Substitutions in a nanobody against a DUF5615 protein

The target was a DUF5615 domain-containing protein from a Candidatus Bathyarchaeota archaeon.

Target sequence: MAEYPPRGMKNRELASLTIRKRYVLLTRDRDFANTIMYPPKQFHGIIVLNIHPPKAEKLIRGIESLLAKVKDYEGKLIIVKDGSFEIIEDKS

Starting nanobody, numbered sequentially along the chain: QVQLVESGGGSVQPGGSLRLSCVVSGYTSSISSVGWFRQVPGKGLEWVSGIRRNNDYTYYADSVKGRFTISQDNAKNTVYLQMNSLKPEDTAMYYCAAYELLFGLQLLRIYWGKGTQVTVSS

This is the structural model for those sequences.
């Protein structure tokens, strides 16, 4: 699949795409932090960006900081905040 | 498919210089930034430097500021890391990474190169 997903793609379609393509999901949508609806074990990493204001520069800097500290994302849910991050479901 | 290929690694004496290249191929219009990371065996991944593709804004880790320079030639889809005044502690595998921003910043993809080895020894 070479085309970009359409604007407003439903969360279930995005989840299915990321699982099939084996992507790490990086999103600002906090719905993906719901571990009942989106069990981290089914994913190759879920990173939820809780950075305000959500400027591209701040988002990229937050991801760069995370990448320097975390090597393995498989099955994890990670919440990224300004200057910090929290790993959820590390033992699930 | 976006692919990244690093080159320019090698062995040098302390105080020497190397220039790393990262060629980004595939669909590049959505790539917003390119960065360099390094990894010393037995240690975690360390961020080194980054550059934004649209305005050439550059930024550096404190450990390399003043010695390393990141730059780009967007006509060649290439990002460079000029490494001067190299020290033994700069010895590492160096990786480039490209950041793709999608859907108005709702989604981000990261692409990695295979790495190129830099060894600084007396």
């Amino acid at each position: 699949m070479a085309e970009y997903p359409p604007r407003g793609m439903k969360n279930r379609e995005l989840a299915s795409l990321t699982i099939r393509k084996r992507y790490v999901l990086l999103t600002r949508d906090r719905d993906f932090a719901n571990t009942i609806m989106y069990p981290p074990k089914q994913f190759h990493g879920i990173i939820v960006l809780n950075i305000h204001p959500p400027k591209a520069e701040k988002l990229i800097r937050g991801i760069e900081s995370l990448l320097a500290k975390v090597k393995d994302y498989e099955g994890k849910l990670i919440i990224v905040k300004d200057g910090s991050f929290e790993i959820i479901e590390d033992k699930s | 498919q976006v692919q990244l290929v690093e080159s320019g690694g090698g062995s040098v004496q302390p105080g020497g210089s190397l220039r790393l290249s990262c060629v980004v191929s595939g669909y590049t219009s959505s790539i917003s930034s390119v960065g360099w990371f390094r990894q010393v065996p037995g240690k975690g991944l360390e961020w080194v430097s980054g550059i934004r593709r649209n305005n050439d804004y550059t930024y550096y880790a404190d450990s390399v500021k003043g010695r390393f320079t990141i730059s780009q030639d967007n006509a060649k889809n290439t990002v460079y890391l000029q490494m001067n005044s190299l020290k033994p502690e700069d010895t590492a595998m160096y990786y480039c990474a490209a950041y793709e921003l999608l859907f108005g910043l709702q989604l981000l993809r990261i692409y990695w190169g295979k790495g190129t080895q830099v060894t600084v020894s007396s």

All structures and effects on binding described here were computed, and none has been measured in an experiment.

With Q106Y+L108Y in the starting design, predicted affinity for the target fell. Both positions lay in the nanobody's CDR3 loop, where Gln106 had made backbone hydrogen bonds to the target's Thr27 and Arg28, and Leu108 had paired its backbone with target Leu26 while resting against that side chain. The variant could not be placed reliably on the target. Two bulky rings may have been too much for such a close approach between backbones, and the starting design remained the template.

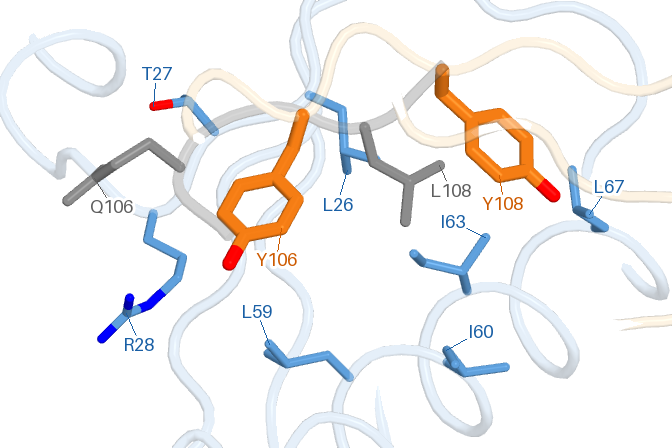
Q106Y+L108Y near target Leu26, Thr27 and Arg28, with old side chains in gray, new ones in orange and target residues in blue. In every panel, a dashed line is a polar contact in that particular model; the description keeps to bonds found in a majority of the models.

Next came Y59H+E100F, which left modeled binding about the same. In CDR2, His59 kept the hydrogen bond that Tyr59 had made to target Glu64 but gave up the packing against Arg61 and Glu64. In CDR3, Glu100 had only grazed target Tyr4, and Phe100 found no lasting partner. The nanobody shifted, gaining contacts with the target's Leu14, Leu67 and Ala68 while losing one with Ile60 and hydrogen bonds to Thr27 and Arg28. These changes may have canceled out, and neither substitution was kept.

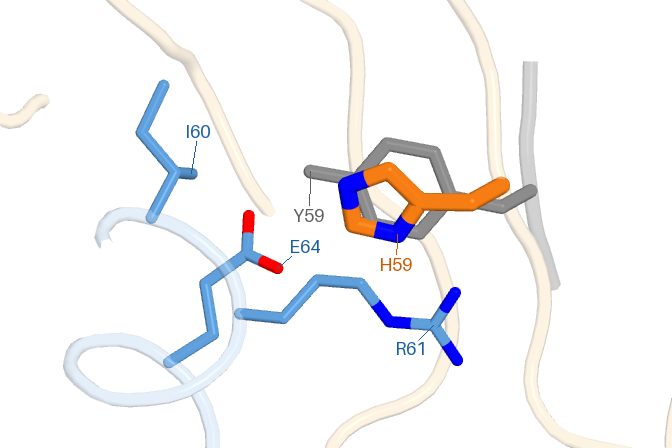
Y59H beside target Ile60, Arg61 and Glu64.

L102S+Q106M, placed in the template, shifted predicted binding unfavorably. Leu102 in CDR3 had leaned on target Tyr4, a greasy contact that a small, polar serine would struggle to replace. Methionine could in principle keep the backbone bonds of Gln106, though it lacks the polar amide. No dependable model of the complex emerged to separate the two effects, and the pair was dropped.

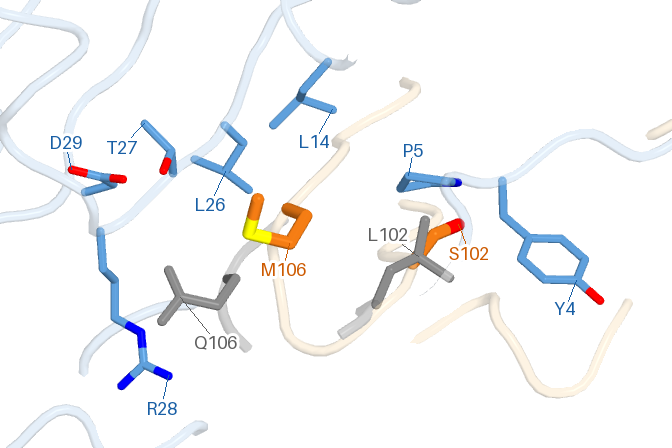
L102S+Q106M near target Tyr4, Thr27 and Arg28.

With Y57R+Y99R, affinity was expected to decrease. The nanobody's Tyr57, in CDR2, had only brushed target Glu57, whereas Tyr99 in CDR3 had covered Ile60 and Glu64 on a target helix and hydrogen-bonded to Glu64. Arginines might seem natural partners for those glutamates, yet the variant's position on the target became uncertain. Perhaps charge could not stand in for the broad ring of Tyr99.

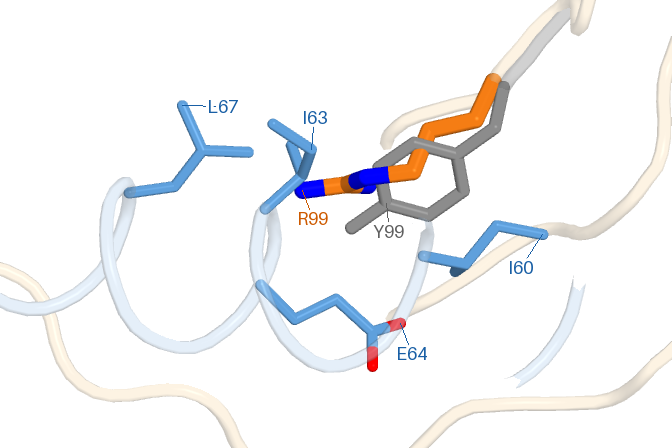
Y99R, overlaid on the earlier design's pose, with target Ile60, Ile63, Glu64 and Leu67.

Y99G was then examined alone, and it greatly diminished predicted binding. Glycine removed both the ring that had lain against target Ile60 and Glu64 and the hydroxyl available for hydrogen bonding, and it would also make the base of CDR3 floppier. Again there was no convincing bound arrangement. Together with the previous variant, this suggested that the helix needed the tyrosine's mix of flat surface and polar tip.

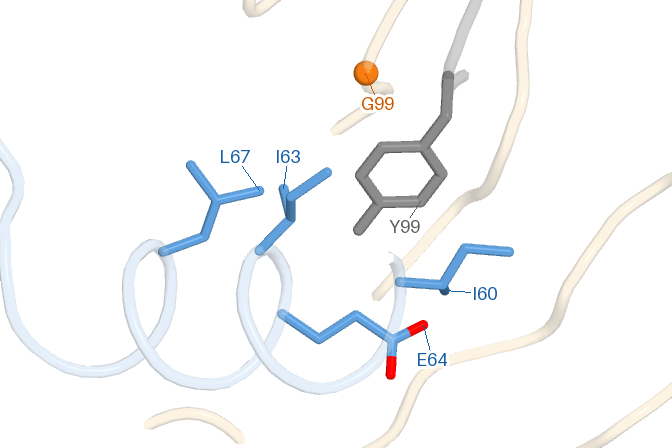
Y99G facing target Ile60, Glu64 and Leu67.

Introducing Y59R+L107V shifted modeled binding strongly in the nanobody's favor. Arg59 lay along target Arg61 as the tyrosine had, but turned the hydrogen bond with Glu64 into a salt bridge. In CDR3, Leu107 had touched target Leu14, and the shorter Val107 met Tyr23 instead. The nanobody settled into a new position, its Phe37, Trp47 and Tyr57 gaining contacts with the target's Ala68, Arg61 and Glu57, respectively, while CDR3 let go of Leu59 and its hydrogen bonds to Thr27 and Arg28. Charge pairing and a better-seated loop could both have contributed. This variant became the template.

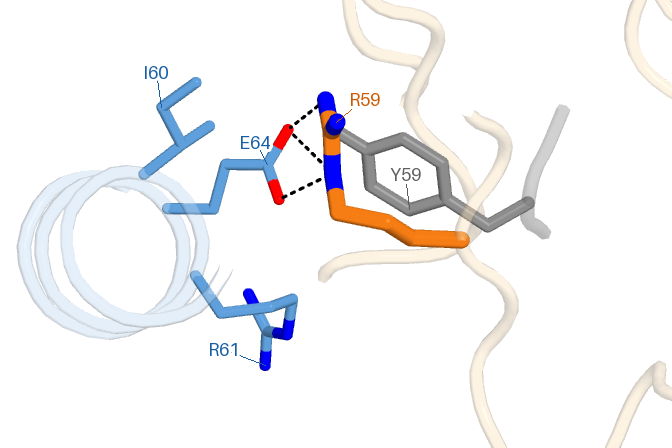
Y59R alongside target Ile60, Arg61 and Glu64.

With S33G+L101P, predicted affinity declined. Ser33 in CDR1 had just reached target Ile60, a touch that glycine lost, and proline traded the faint contact of CDR3's Leu101 with target Leu26 for an equally faint one with Ile60. Larger changes appeared elsewhere. Framework Trp47 left the target's Arg61 and Glu64 for Ala68, and the nanobody's Arg52 gained a salt bridge to Glu64 but came close to the like charge of Arg61. Altered loop flexibility may have unsettled the helix contacts, and the template stayed as it was.

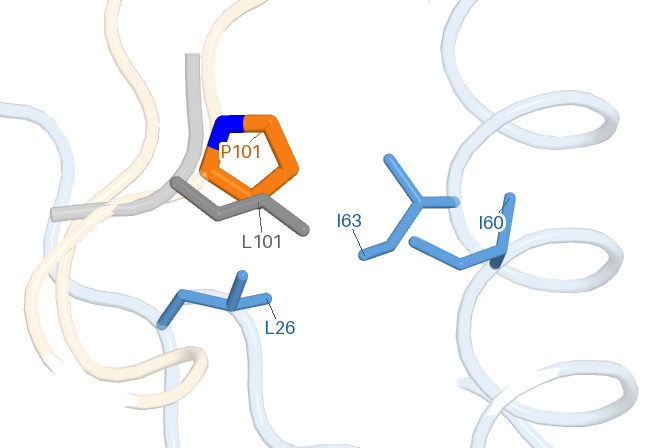
S33G+L101P, shown at position 101 with target Leu26, Ile60 and Ile63.

The single substitution L101Q sharply reduced expected binding. Leu101 had made only a glancing contact with target Leu26, yet with glutamine there the complex could no longer be modeled with confidence. That contact alone did not explain so large an effect. The leucine may have helped shape CDR3 or shield a hydrophobic patch, roles that neither an amide nor a rigid proline would fill well.

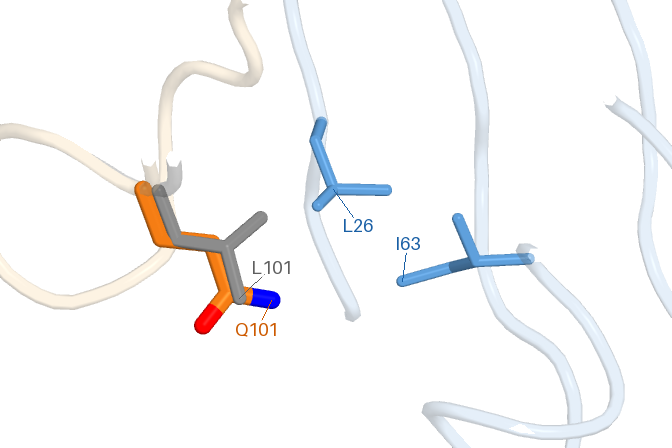
L101Q near target Leu26 and Ile63.

F103Y+I110V, added to the template, moved predicted binding favorably. Both changes were in CDR3. Phe103 by then rested on target Leu17, and Tyr103 kept that contact while also reaching Met9. Val110, one carbon smaller than isoleucine, stayed against target Leu67. The wider contact at position 103 offered a plausible explanation, although the valine's share could not be separated, and both were carried forward.

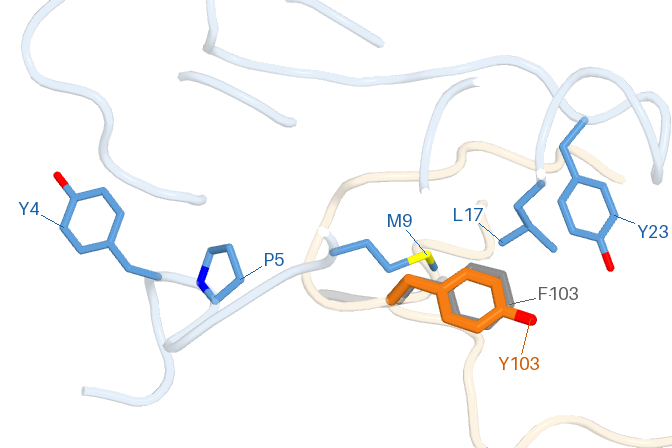
F103Y among target Met9, Leu17 and Tyr23.

With Q106F+L108I, computed affinity dropped steeply. In this template, the backbones of Gln106 and Leu108 paired with the target strand at Leu26 and Val24, two residues along from their original partners, and both pairings survived. However, Phe106 kept only the packing against target Leu14, losing Gly8 and the glutamine's hydrogen bond to the backbone of Met9. Ile108 still touched Leu26 but exchanged Ile63 for Val24. Backbone pairing was apparently not enough without side chains that fitted around it, and the variant was set aside.

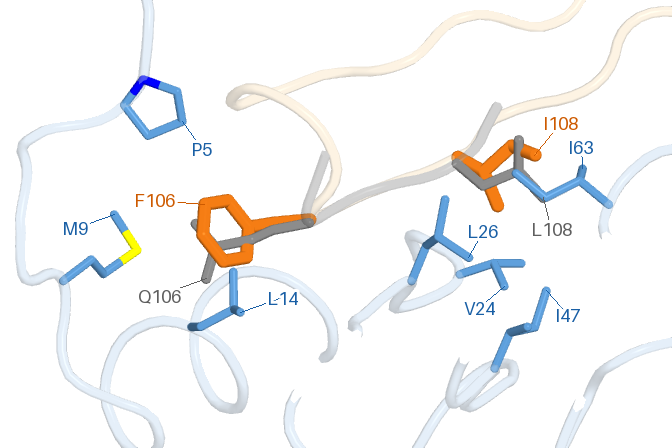
Q106F+L108I with target Met9, Leu14, Val24, Leu26 and Ile63.

S33L+Y103F was tested next and was predicted to weaken binding greatly. Leu33 turned the serine's light touch on target Ile60 into real packing, and Phe103 reached both Met9 and Leu17, just as the tyrosine had. These contacts did not account for the decline. Crowding by the leucine or loss of the tyrosine hydroxyl might have mattered, so the template kept Ser33 and Tyr103.

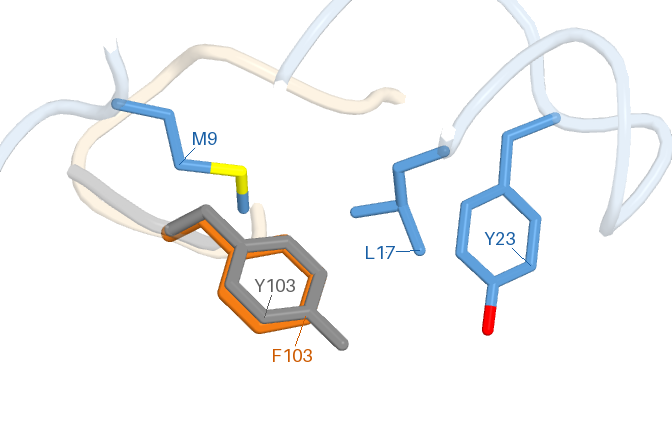
Y103F beside target Met9, Leu17 and Tyr23.

V107A, on its own in the template, shifted modeled binding for the better. Alanine still touched target Tyr23, and three of its CDR3 neighbors gained contacts: Leu101 with the target's Ile60, Leu102 with Tyr23 and Leu105 with Ala56. Trimming the side chain to a methyl group probably let the whole loop sit closer, which would also fit the earlier step from leucine to valine. The alanine variant became the template.

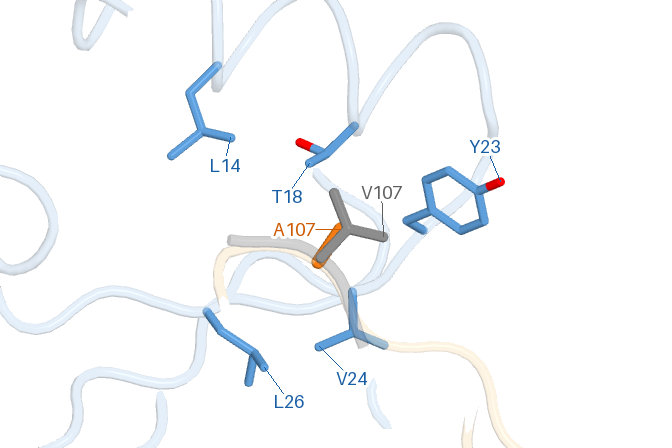
V107A next to target Leu14, Thr18 and Tyr23.

With E100D+A107S, expected affinity fell a long way. Neither glutamate nor aspartate at position 100 held a stable contact with the target, and Ser107 remained against target Tyr23. Yet Leu101 and Leu105 lost their newly gained contacts, and the nanobody's Arg109 lost a hydrogen bond to the backbone of target Lys21. A hydroxyl may have been unwelcome in that snug spot, or the shorter acid may have changed the loop's shape. Neither was retained.

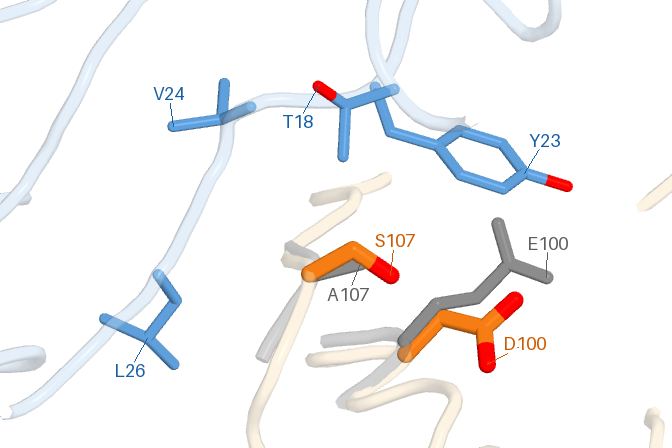
E100D+A107S, with target Thr18, Tyr23, Val24 and Leu26.

L108R was examined by itself and severely diminished predicted binding. Leu108 had nestled against the target's Leu26 and Ile63 while its backbone paired with Val24. With arginine, no trustworthy binding mode was found. Burying a long, charged side chain among these hydrophobic residues would be costly, and would likely disturb the backbone pairing too.

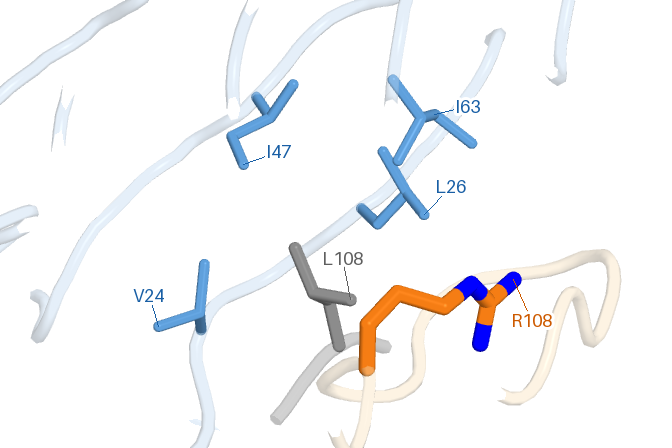
L108R among target Val24, Leu26, Ile47 and Ile63.

Placing L105I+L108F in the template shifted computed binding unfavorably. Ile105 kept the leucine's contact with target Ala56 and added Pro5 and Leu59. Phe108 preserved the backbone pairing and touched the target's Val24, Leu26, Leu67 and Tyr73, while Gln106 regained its links to Gly8 and Met9. The broader contact did not explain the outcome, although Phe108, like Ile108 before it, had lost target Ile63. Shape may have mattered more than added hydrophobic surface, and both leucines stayed.

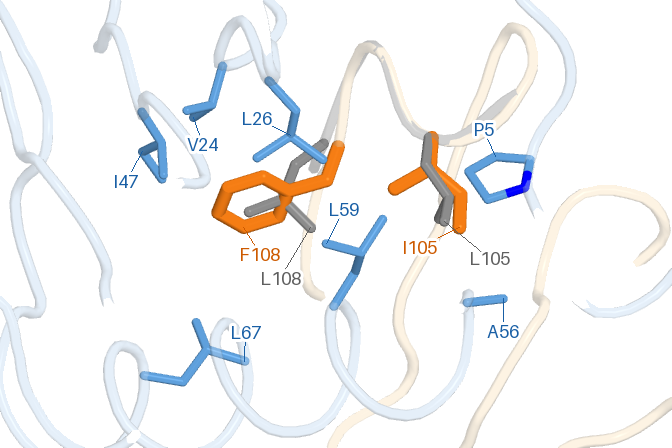
L105I+L108F with target Pro5, Leu26, Ala56, Leu59 and Leu67.

With N54G+Y103V, predicted affinity decreased markedly. Asn54 in CDR2 had only skimmed target Glu3, and glycine made no persistent contact. Tyr103 had spanned the target's Met9, Leu17 and Tyr23, whereas valine reached just Leu17. The nanobody's Leu101, Leu105 and Leu108 also lost their hold on Ile60, Ala56 and Ile63, respectively. The ring seemed the likelier loss, perhaps because it braced the rest of CDR3, but the two substitutions were not tested separately.

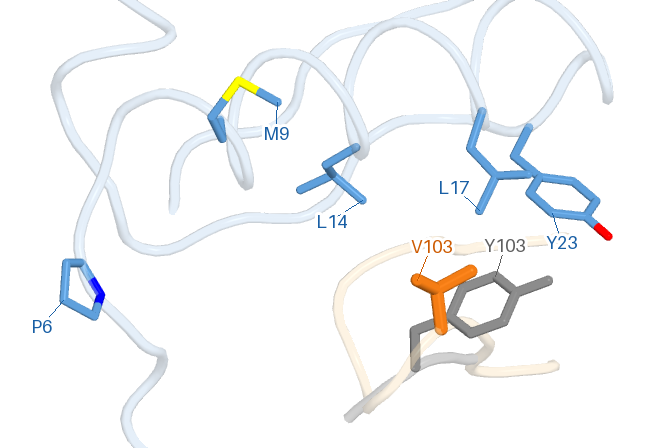
Y103V near target Met9, Leu17 and Tyr23.

R52N+R59Y, both in CDR2, reduced modeled binding by a wide margin. Arg52 had formed a salt bridge with target Glu57, and Arg59 had bridged to both Glu57 and Glu64. Asn52 merely grazed target Ile60, and Tyr59 kept only the packing against Arg61. The nanobody's Trp47 and Tyr99 also lost their hydrogen bonds to Glu64, which a new contact between its Leu45 and target Lys71 evidently did not offset. Removing both positive charges probably left the acidic side of the helix poorly matched.

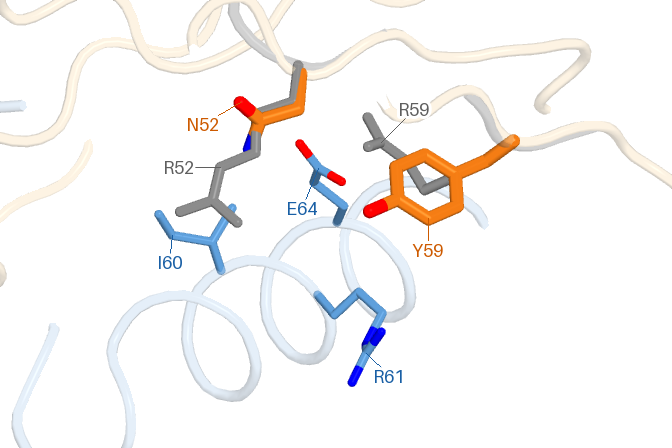
R59Y with target Ile60, Arg61 and Glu64, the old binder overlaid on the new pose.

The best design overall was therefore the template that emerged from V107A. It differed from the start by Y59R+F103Y+L107A+I110V, had a confidently modeled interface and was predicted to bind far better.

Final sequence: QVQLVESGGGSVQPGGSLRLSCVVSGYTSSISSVGWFRQVPGKGLEWVSGIRRNNDYTRYADSVKGRFTISQDNAKNTVYLQMNSLKPEDTAMYYCAAYELLYGLQALRVYWGKGTQVTVSS

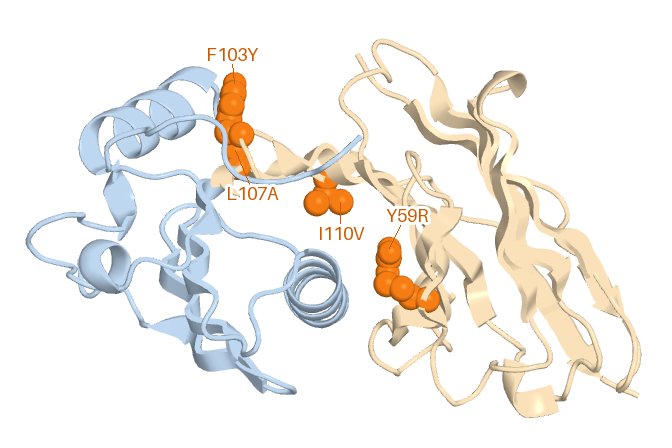
The whole final complex, with the target in pale blue, the nanobody in pale orange and side chains that differ from the start as orange spheres.

The predictions favored a binder that held two neighboring surfaces of this target. On the helix from Ala56 to Ala68, they favored positive charge facing Glu57 and Glu64, supplied by the nanobody's Arg52 and Arg59, with its Tyr99 and Trp47 packing against and hydrogen-bonding to Glu64. Its Leu101, Leu105, Val110 and Phe37 covered the hydrophobic parts of that helix. Along the target strand at Val24 and Leu26, they favored backbone pairing through Gln106 and Leu108, with a small, nonpolar alanine between them against target Tyr23. Leucine at 108 suited the target's Leu26 and Ile63, and tyrosine at 103 spanned its Met9, Leu17 and Tyr23.

The clearest things to avoid, each isolated in a variant, were glycine at binder position 99, glutamine at 101 and arginine at 108. Paired substitutions also argued, less directly, against replacing Gln106, shrinking the ring at 103, putting serine at 107 or removing the CDR2 arginines. Extra bulk and extra contacts did not reliably improve predicted binding, while a smaller side chain that let its neighbors reach the target did.